Side-chain substitutions in a minibinder against PTS cellobiose transporter subunit IIA

A site built from helices keeps most of its backbone hydrogen bonds to itself, so a binder must recognize it largely through side chains, covering nonpolar groups while leaving polar ones with partners or water. The target here is subunit IIA of a bacterial PTS cellobiose transporter, and the binder is a three-helix protein of 71 residues. All structures and effects on binding described here are computed predictions, not measurements.

Target sequence: MDMEMIVMKLVVSAGNARSTAIEALRAAKNGEFDLAEEQMEDADRTILEAHEIQTEMIQNELNGNKVEVGLLMVHAQDHLMNAMTVMDLCKEMIDILRKNMVS

Starting binder sequence: NDEEMFMLAISVFDYLVDNGMSIDERIKAVKELLKEKEKAADEEEDEEDKEDLKIFVRNLRILIEVLKEQQ

Predicted starting complex, target first:
Amino acid sequence: MDMEMIVMKLVVSAGNARSTAIEALRAAKNGEFDLAEEQMEDADRTILEAHEIQTEMIQNELNGNKVEVGLLMVHAQDHLMNAMTVMDLCKEMIDILRKNMVS
Amino acid sequence: NDEEMFMLAISVFDYLVDNGMSIDERIKAVKELLKEKEKAADEEEDEEDKEDLKIFVRNLRILIEVLKEQQ
């Protein structure tokens, strides 16, 4: 798998996870907490796929197969960090909504 | 250059995500943009601009393939 394909997969996975987390928050705003939970689980699975790619890259480097780091890979990491931050905030907001709307 | 054309394709994806498009809607939008840019590349007379358009088209094809893997 070449570097451009790897970067594209990381970016797309991050974007999908971020988008799904925001959808989960919207579902919670409408009182649909079972759907929100399902969507957050989907977002978690999607981000896990990106982490598996990163883990393989780290293992290859530890085995002496160095991974070339360029601006494209740095950009992919930015997308992953942004998605993870958004997911964390969505989880907290859903929890707040759940406590306020079902109590 | 090659890096700029790849970043442009990423920006297309970012735009589609920010506008709340589904995976199917994103694939359709990128396919429509691909057709537009293929035509632009065919009609472009400046050799450098033509080559940049061809690189961008290739990157849009990569994006479509990755999006299809998530259907």
């Amino acid at each position: 798998m070449d570097m451009e394909m790897i970067v594209m997969k990381l970016v797309v996975s991050a974007g999908n996870a971020r988008s799904t987390a925001i959808e989960a928050l919207r579902a919670a705003k409408n009182g649909e907490f079972d759907l929100a939970e399902e969507q957050m689980e989907d977002a978690d699975r999607t981000i896990l796929e990106a982490h598996e790619i990163q883990t393989e890259m780290i293992q290859n480097e530890l085995n002496g197969n160095k991974v070339e780091v360029g601006l494209l890979m740095v950009h992919a990491q930015d997308h992953l960090m942004n998605a993870m931050t958004v997911m964390d905030l969505c989880k907290e907001m859903i929890d707040i909504l759940r406590k306020n709307m079902v109590s | 250059n090659d890096e700029e054309m790849f970043m442009l394709a990423i920006s297309v994806f970012d735009y589609l995500v920010d506008n709340g498009m589904s995976i199917d809607e994103r694939i359709k939008a990128v396919k429509e943009l691909l057709k537009e840019k293929e035509k632009a590349a065919d009609e472009e007379e400046d050799e450098e601009d033509k080559e940049d358009l061809k690189i961008f088209v290739r990157n849009l094809r990569i994006l479509i393939e990755v999006l299809k893997e998530q259907q």

The binder meets the target mainly through its first and third helices. Each step modifies the baseline, the best design up to that point. Substituted residues always belong to the binder.

Step 1 changes serine 11 to aspartate in the first helix, where the serine has no lasting contact with the target. Predicted affinity increases, and Asp11 joins the baseline. The aspartate makes no lasting contact either, so the contacts do not explain the gain.

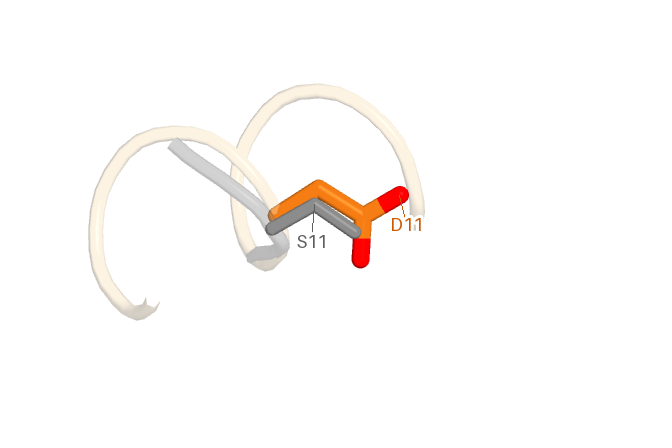
Serine 11 to aspartate, with no target residue near enough to draw; close-ups show old side chains in gray, new ones in orange and target residues in blue. Here and below, any dashes link polar atoms that lie close in one sampled model; only those that persist from model to model count as bonds in the text.

Step 2 combines alanine 9 to isoleucine with arginine 58 to glutamate. Ala9 grazes target Met8, while Arg58, in the third helix, forms a salt bridge with target Glu4. Predicted affinity decreases sharply, and no reliable binding geometry emerges. Glu58 could repel its former partner, or isoleucine could crowd a space suited to alanine.

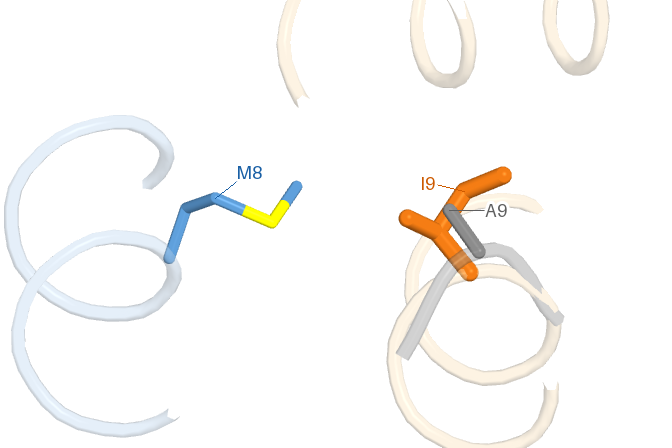
Alanine 9 to isoleucine, beside target Met8.

Step 3 changes phenylalanine 6 to valine and valine 66 to aspartate. Phe6 rests against target Glu4, Val7, Met8 and Leu72, and Val66, in the third helix, against target Met8, Lys9 and Val12. The variant is predicted to bind far worse and cannot be placed with confidence. Shrinking one side chain and charging the other plausibly weakens the nonpolar cover on both sides of Met8.

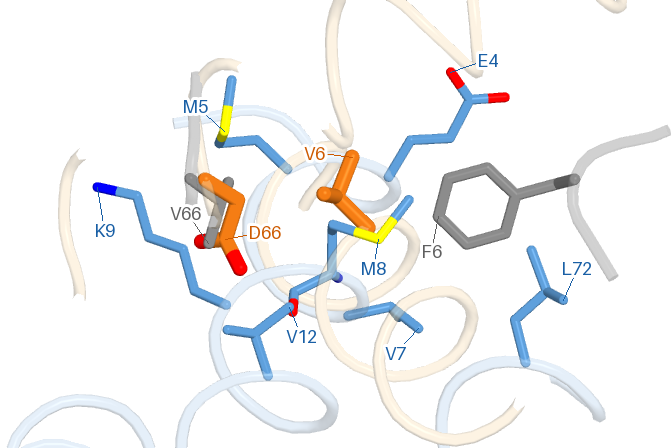
Phenylalanine 6 to valine and valine 66 to aspartate, overlaid on the earlier pose near target Val7, Met8, Lys9, Val12 and Leu72.

Step 4 changes methionine 7 to tyrosine and phenylalanine 13 to tyrosine. Met7 lies against target Leu72 and His75, and Phe13 covers target Val11, Val12 and Gly15. Predicted affinity is essentially unchanged, and the baseline stands. Tyr7 keeps the methionine's partners. Tyr13 retains Val12 but trades the others for a hydrogen bond to target Asn16, which binder Ile23 now also touches. The polar gain may offset the lost packing.

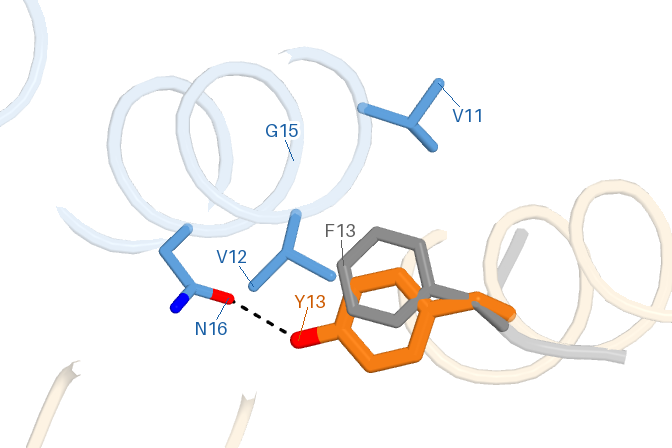
Phenylalanine 13 to tyrosine, with target Val11, Val12, Gly15 and Asn16.

Step 5 shortens leucine 67 to valine at a third-helix position touching target Val12. The modelled interface deteriorates. Val67 still reaches Val12, and contacts even appear elsewhere, including binder Ile10 with target Met8, so the cause is not evident. Valine's lower helix propensity may contribute.

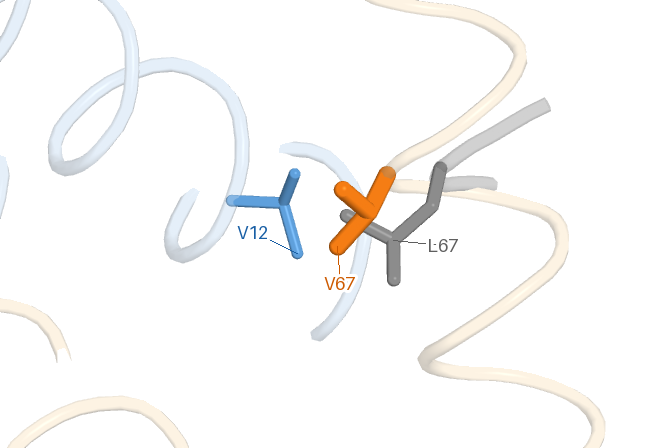
Leucine 67 to valine, next to target Val12.

Step 6 brings together phenylalanine 6 to tyrosine, valine 17 to leucine and valine 66 to lysine. Phe6 and Val66 flank target Met8, while Val17 only skims target Gly15, Arg18 and Ser19. The combination is computed to be highly unfavorable, with no dependable pose. A hydroxyl and a positive charge may both be costly on this nonpolar surface, particularly near target Lys9, though Leu17 cannot be excluded.

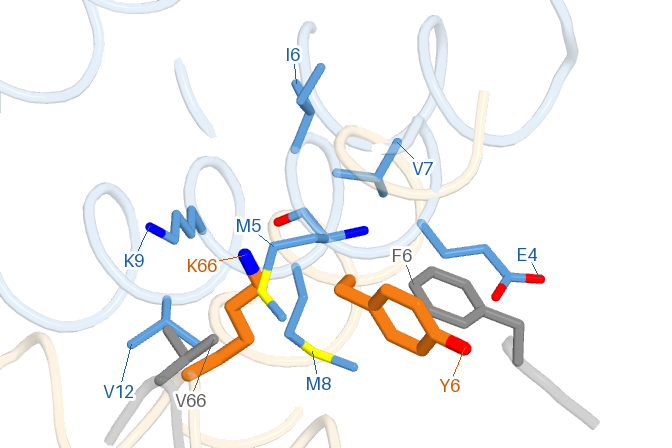
Phenylalanine 6 to tyrosine and valine 66 to lysine, overlaid on the earlier pose near target Glu4, Val7, Met8, Lys9 and Val12.

Step 7 pairs alanine 9 to leucine with glutamate 69 to alanine. Ala9 is at the edge of target Met8, and Glu69, near the end of the third helix, forms a salt bridge with target Lys9. The design is predicted to bind much worse, and its placement is uncertain. As in step 2, added bulk at position 9 coincides with removal of a charge pair, and either could be responsible.

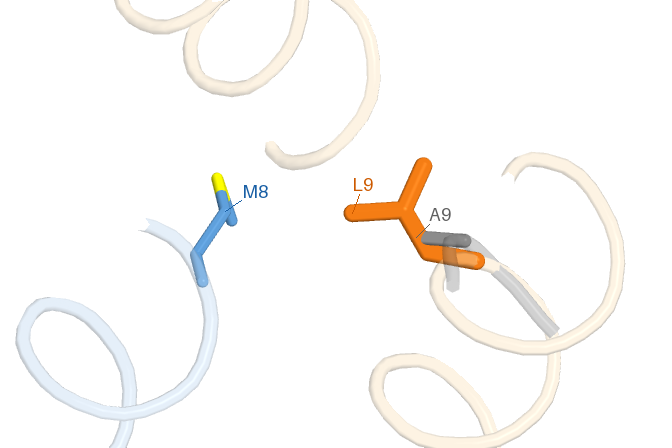
Alanine 9 to leucine, beside target Met8.

Step 8 changes valine 66 to tryptophan and glutamine 70 to asparagine. Both touch target Val12, and Gln70 also hydrogen-bonds to target Ser13 and Asn16. Predicted affinity decreases steeply, leaving no credible arrangement of the complex. The indole may be too large for the valine's space, and the shorter amide may fall short of its partners.

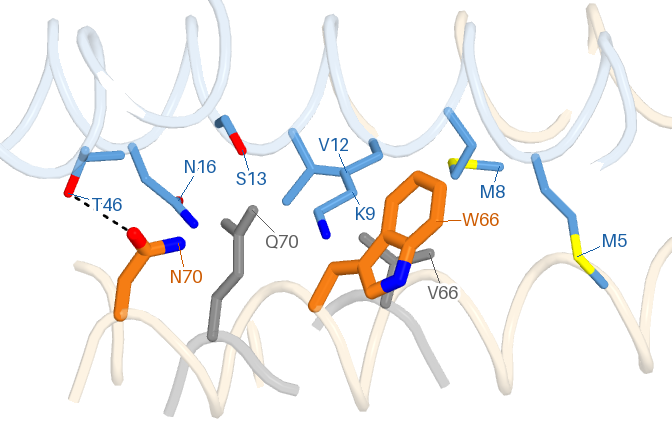
Valine 66 to tryptophan and glutamine 70 to asparagine, with target Met8, Lys9, Val12, Ser13 and Asn16.

Step 9 changes phenylalanine 6 to methionine, where the ring contacts target Glu4, Val7, Met8 and Leu72. The modelled interface improves, and Met6 is carried forward. It keeps the same partners, although hydrogen bonds from binder Arg26 to target Ser19 and from binder Gln70 to target Ser13 disappear. A long, flexible, nonpolar chain may fit this surface more comfortably than a rigid ring.

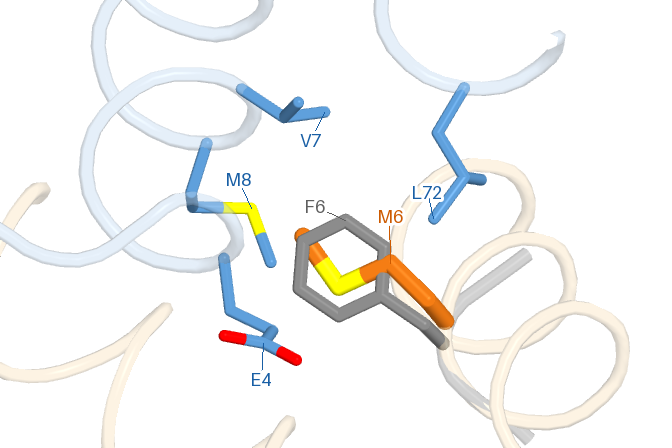
Phenylalanine 6 to methionine, among target Glu4, Val7, Met8 and Leu72.

Step 10 combines lysine 37 to glutamate, glutamate 65 to glutamine and valine 66 to asparagine. Lys37, in the second helix, has no stable target contact, Glu65 brushes target Met5, and Val66 sits against target Met8, Lys9 and Val12. The result is computed to be strongly unfavorable, without a trustworthy pose. A polar amide in place of the well-packed valine is the likeliest cause, but is not tested alone.

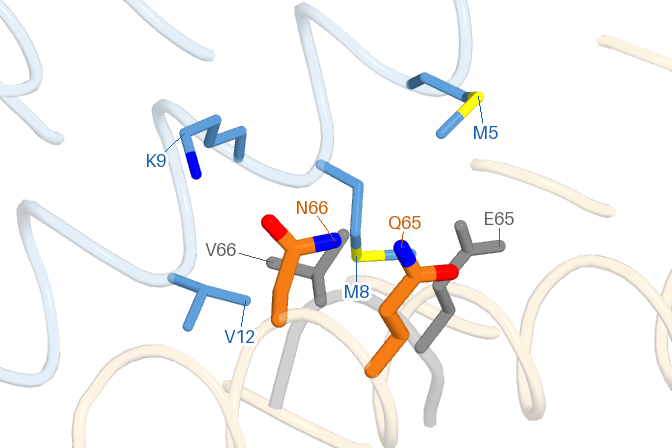
Valine 66 to asparagine and glutamate 65 to glutamine, with target Met5, Met8, Lys9 and Val12.

Step 11 changes isoleucine 62 to serine and glutamine 70 to arginine. Ile62, in the third helix, lies on target Met5 and Met8. Gln70 touches target Val12 and now hydrogen-bonds to target Asn16 and Glu49. The modelled interface deteriorates severely, and the binder's position becomes unreliable. Serine probably leaves the methionines poorly covered, while arginine may not fit where the neutral amide does.

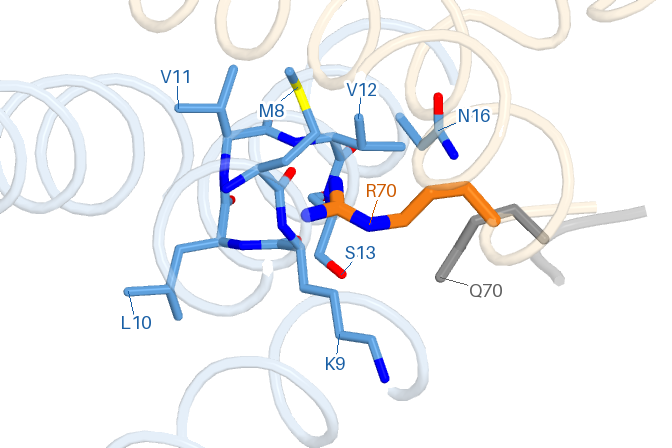
Glutamine 70 to arginine, overlaid on the earlier pose near target Lys9, Val12, Ser13 and Asn16.

Step 12 changes isoleucine 23 to leucine, in the second helix and without a persistent target contact. Predicted affinity holds level, and Ile23 stays. Leucine likewise remains disengaged, consistent with a conservative exchange at the periphery.

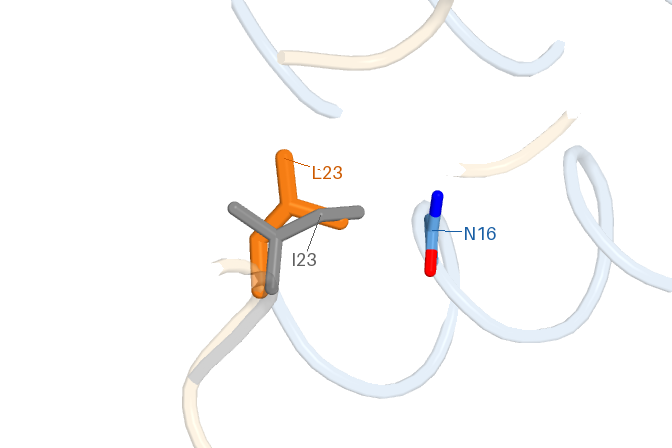
Isoleucine 23 to leucine, near target Asn16.

Step 13 pairs phenylalanine 13 to leucine with isoleucine 62 to glutamate. Phe13 spans target Val11, Val12 and Gly15, and Ile62 covers target Met5 and Met8. The variant is predicted to bind far worse, with no well-defined pose. Leucine may not replace the ring's broad face, and a carboxylate is probably a poor neighbor for the methionines.

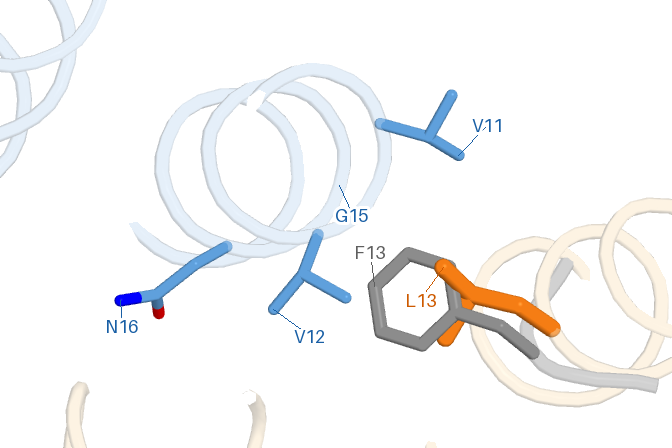
Phenylalanine 13 to leucine, with target Val11, Val12, Gly15 and Asn16.

Step 14 changes aspartate 14 to tyrosine and arginine 26 to glutamine. Asp14, in the first helix, touches and hydrogen-bonds to target His79, while Arg26, in the second, hydrogen-bonds to target Asn16. Predicted affinity increases, and both substitutions enter the baseline. Tyr14 preserves the His79 interactions and adds packing and backbone hydrogen bonds with target Val11 and Gly15. Gln26 only grazes Asn16, and binder Gln70 regains target Ser13. The tyrosine's wider reach could explain the gain, though its share is not isolated.

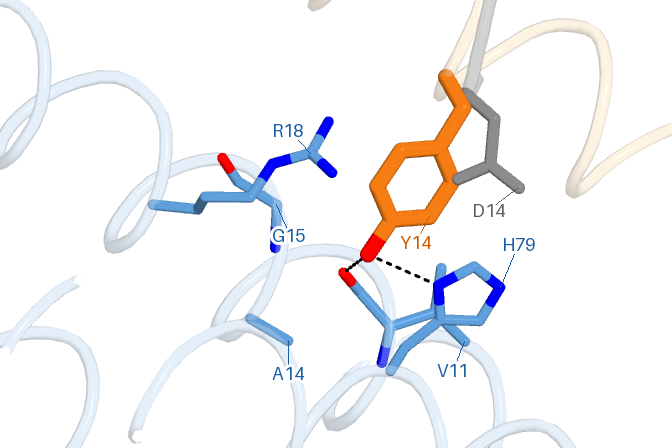
Aspartate 14 to tyrosine, with target Val11, Gly15, Arg18 and His79.

Step 15 changes methionine 7 to phenylalanine, over target Leu72 and His75. The modelled interface is about as good as before, so the baseline is retained. The ring keeps both partners and extends to target Leu71, suggesting that this patch has room for an aromatic group without needing one.

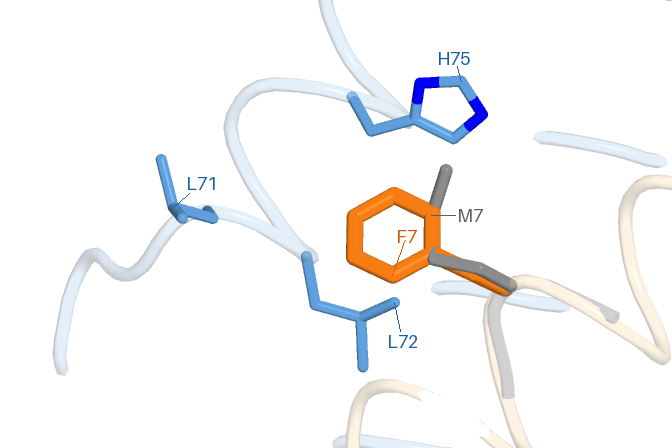
Methionine 7 to phenylalanine, against target Leu71, Leu72 and His75.

Step 16 combines isoleucine 10 to leucine, phenylalanine 13 to isoleucine and isoleucine 23 to serine. Ile10 contacts target Val11 and His75, Phe13 covers target Val11, Val12, Gly15 and Asn16, and Ile23 brushes Asn16. Predicted affinity decreases greatly. Leu10 exchanges His75 for target Val7, Ile13 exchanges Gly15 and Asn16 for target Met8, and Ser23 is disengaged. Binder Glu3 also loses target Leu72, and binder Met7 loses His75. Despite some new contacts, the first helix appears to settle into a poorer fit.

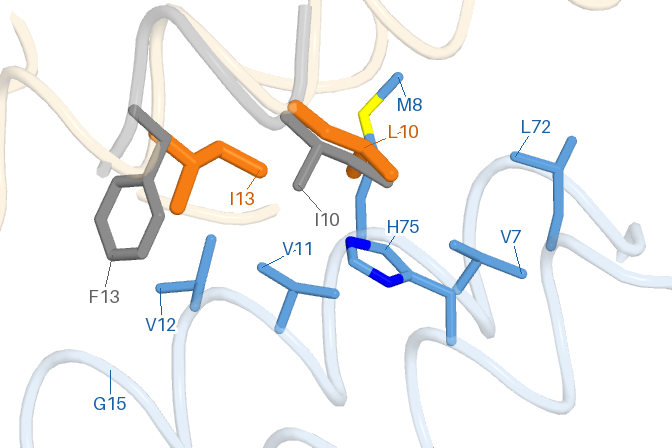
Phenylalanine 13 to isoleucine and isoleucine 10 to leucine, with target Val7, Met8, Val11, Val12, Gly15 and His75.

Step 17 pairs aspartate 2 to alanine with methionine 7 to phenylalanine. Asp2 has no regular target partner, and Met7 lies on target Leu72 and His75. The pair is computed to be neutral and is not adopted. Phe7 again adds target Leu71 and Ala2 stays clear, so the charge at position 2 seems unimportant.

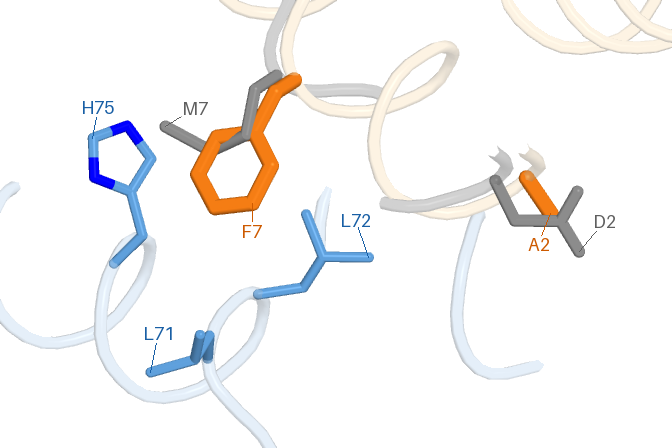
Methionine 7 to phenylalanine and aspartate 2 to alanine, with target Leu71, Leu72 and His75.

Step 18 combines methionine 7 to phenylalanine, tyrosine 14 to histidine and valine 30 to alanine. Met7 touches target Leu72 and His75, Tyr14 engages target Val11, Gly15 and His79, and Val30, in the second helix, has no lasting target contact. The design is predicted to bind better and becomes the baseline. Phe7 reaches target Leu71, Ala30 remains uninvolved, and His14 gives up Val11 and Gly15 but hydrogen-bonds to both His75 and His79. Binder Ile10 shifts from Val11 to target Met8, and binder Asp18 loses its salt bridge with target Arg18. Since Phe7 alone is neutral, the imidazole bridging the histidines is a plausible source of the gain, though Ala30 or the combination may matter.

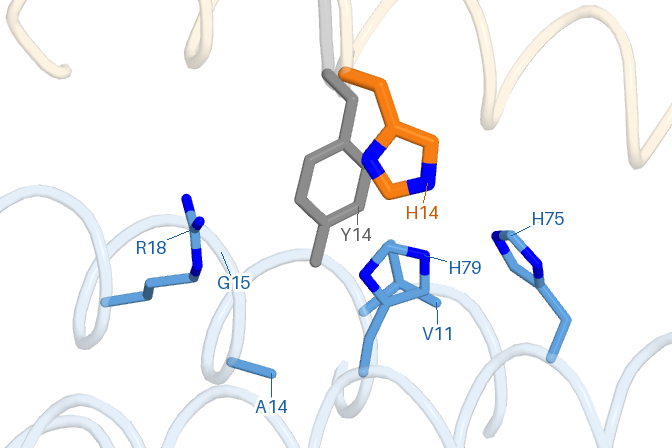
Tyrosine 14 to histidine, with target Val11, Gly15, His75 and His79.

Step 19 changes glutamate 3 to tyrosine, asparagine 59 to aspartate and isoleucine 62 to arginine. Glu3 rests on target Leu72, Asn59 skims target Glu4 and Met8, and Ile62 covers target Met5 and Met8. The set is computed to be unfavorable and is dropped. Tyr3 packs against target Leu71 and Leu72 and hydrogen-bonds to their backbone, while Asp59 still grazes Met8. Arg62 forms a salt bridge with target Asp2 and touches Glu4 and Met5, but leaves Met8. That lost cover may outweigh the polar gains.

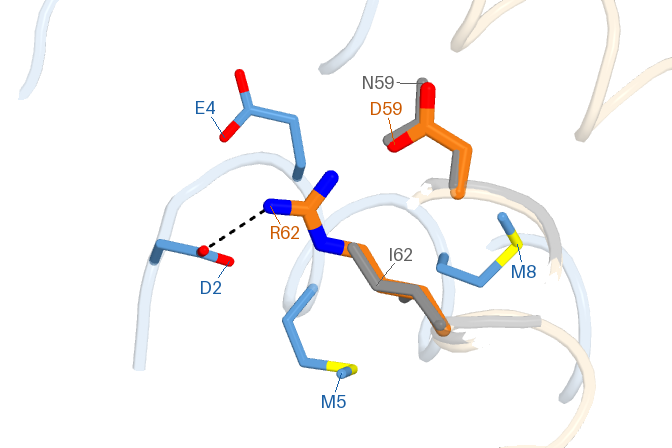
Isoleucine 62 to arginine and asparagine 59 to aspartate, with target Asp2, Glu4, Met5 and Met8.

The best design is that of step 18, carrying Met6, Phe7, Asp11, His14, Gln26 and Ala30. It is predicted to bind far better than the starting design, and its interface is modelled with confidence.

Final binder sequence: NDEEMMFLAIDVFHYLVDNGMSIDEQIKAAKELLKEKEKAADEEEDEEDKEDLKIFVRNLRILIEVLKEQQ

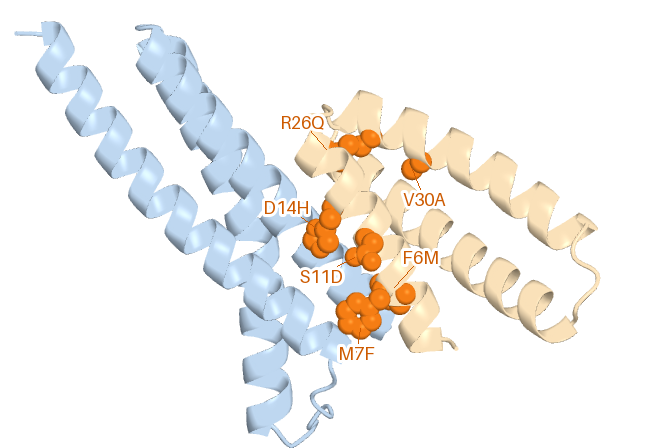
The final complex, with the target in pale blue, the binder in pale orange and side chains that differ from the start as orange spheres.

The predictions favor nonpolar cover over target Met5, Val7, Met8, Val11 and Val12. On the binder, that means flexible methionine at position 6, isoleucine at 10 and 62, an aromatic ring at 13, leucine at 63 and 67, and compact valine at 66. Position 7 accepts methionine or an aromatic ring over target Leu72 and His75. Around this patch, the favored design places His14 between target His75 and His79, Glu69 against target Lys9, Gln26 at target Asn16 and Gln70 at target Ser13 and Asn16. Aspartate at 11 is also favored, for no evident reason.

The predictions disfavor variants with polar or charged residues at 62 or 66, tryptophan at 66, larger side chains at 9, aliphatic replacements at 13, or asparagine or arginine at 70, and those that remove the salt bridges of Arg58 or Glu69. These cautions all come from combined substitutions, so individual blame remains uncertain. Overall, the models favor preserving a close nonpolar fit around target Met8 and Val12 over simply adding contacts.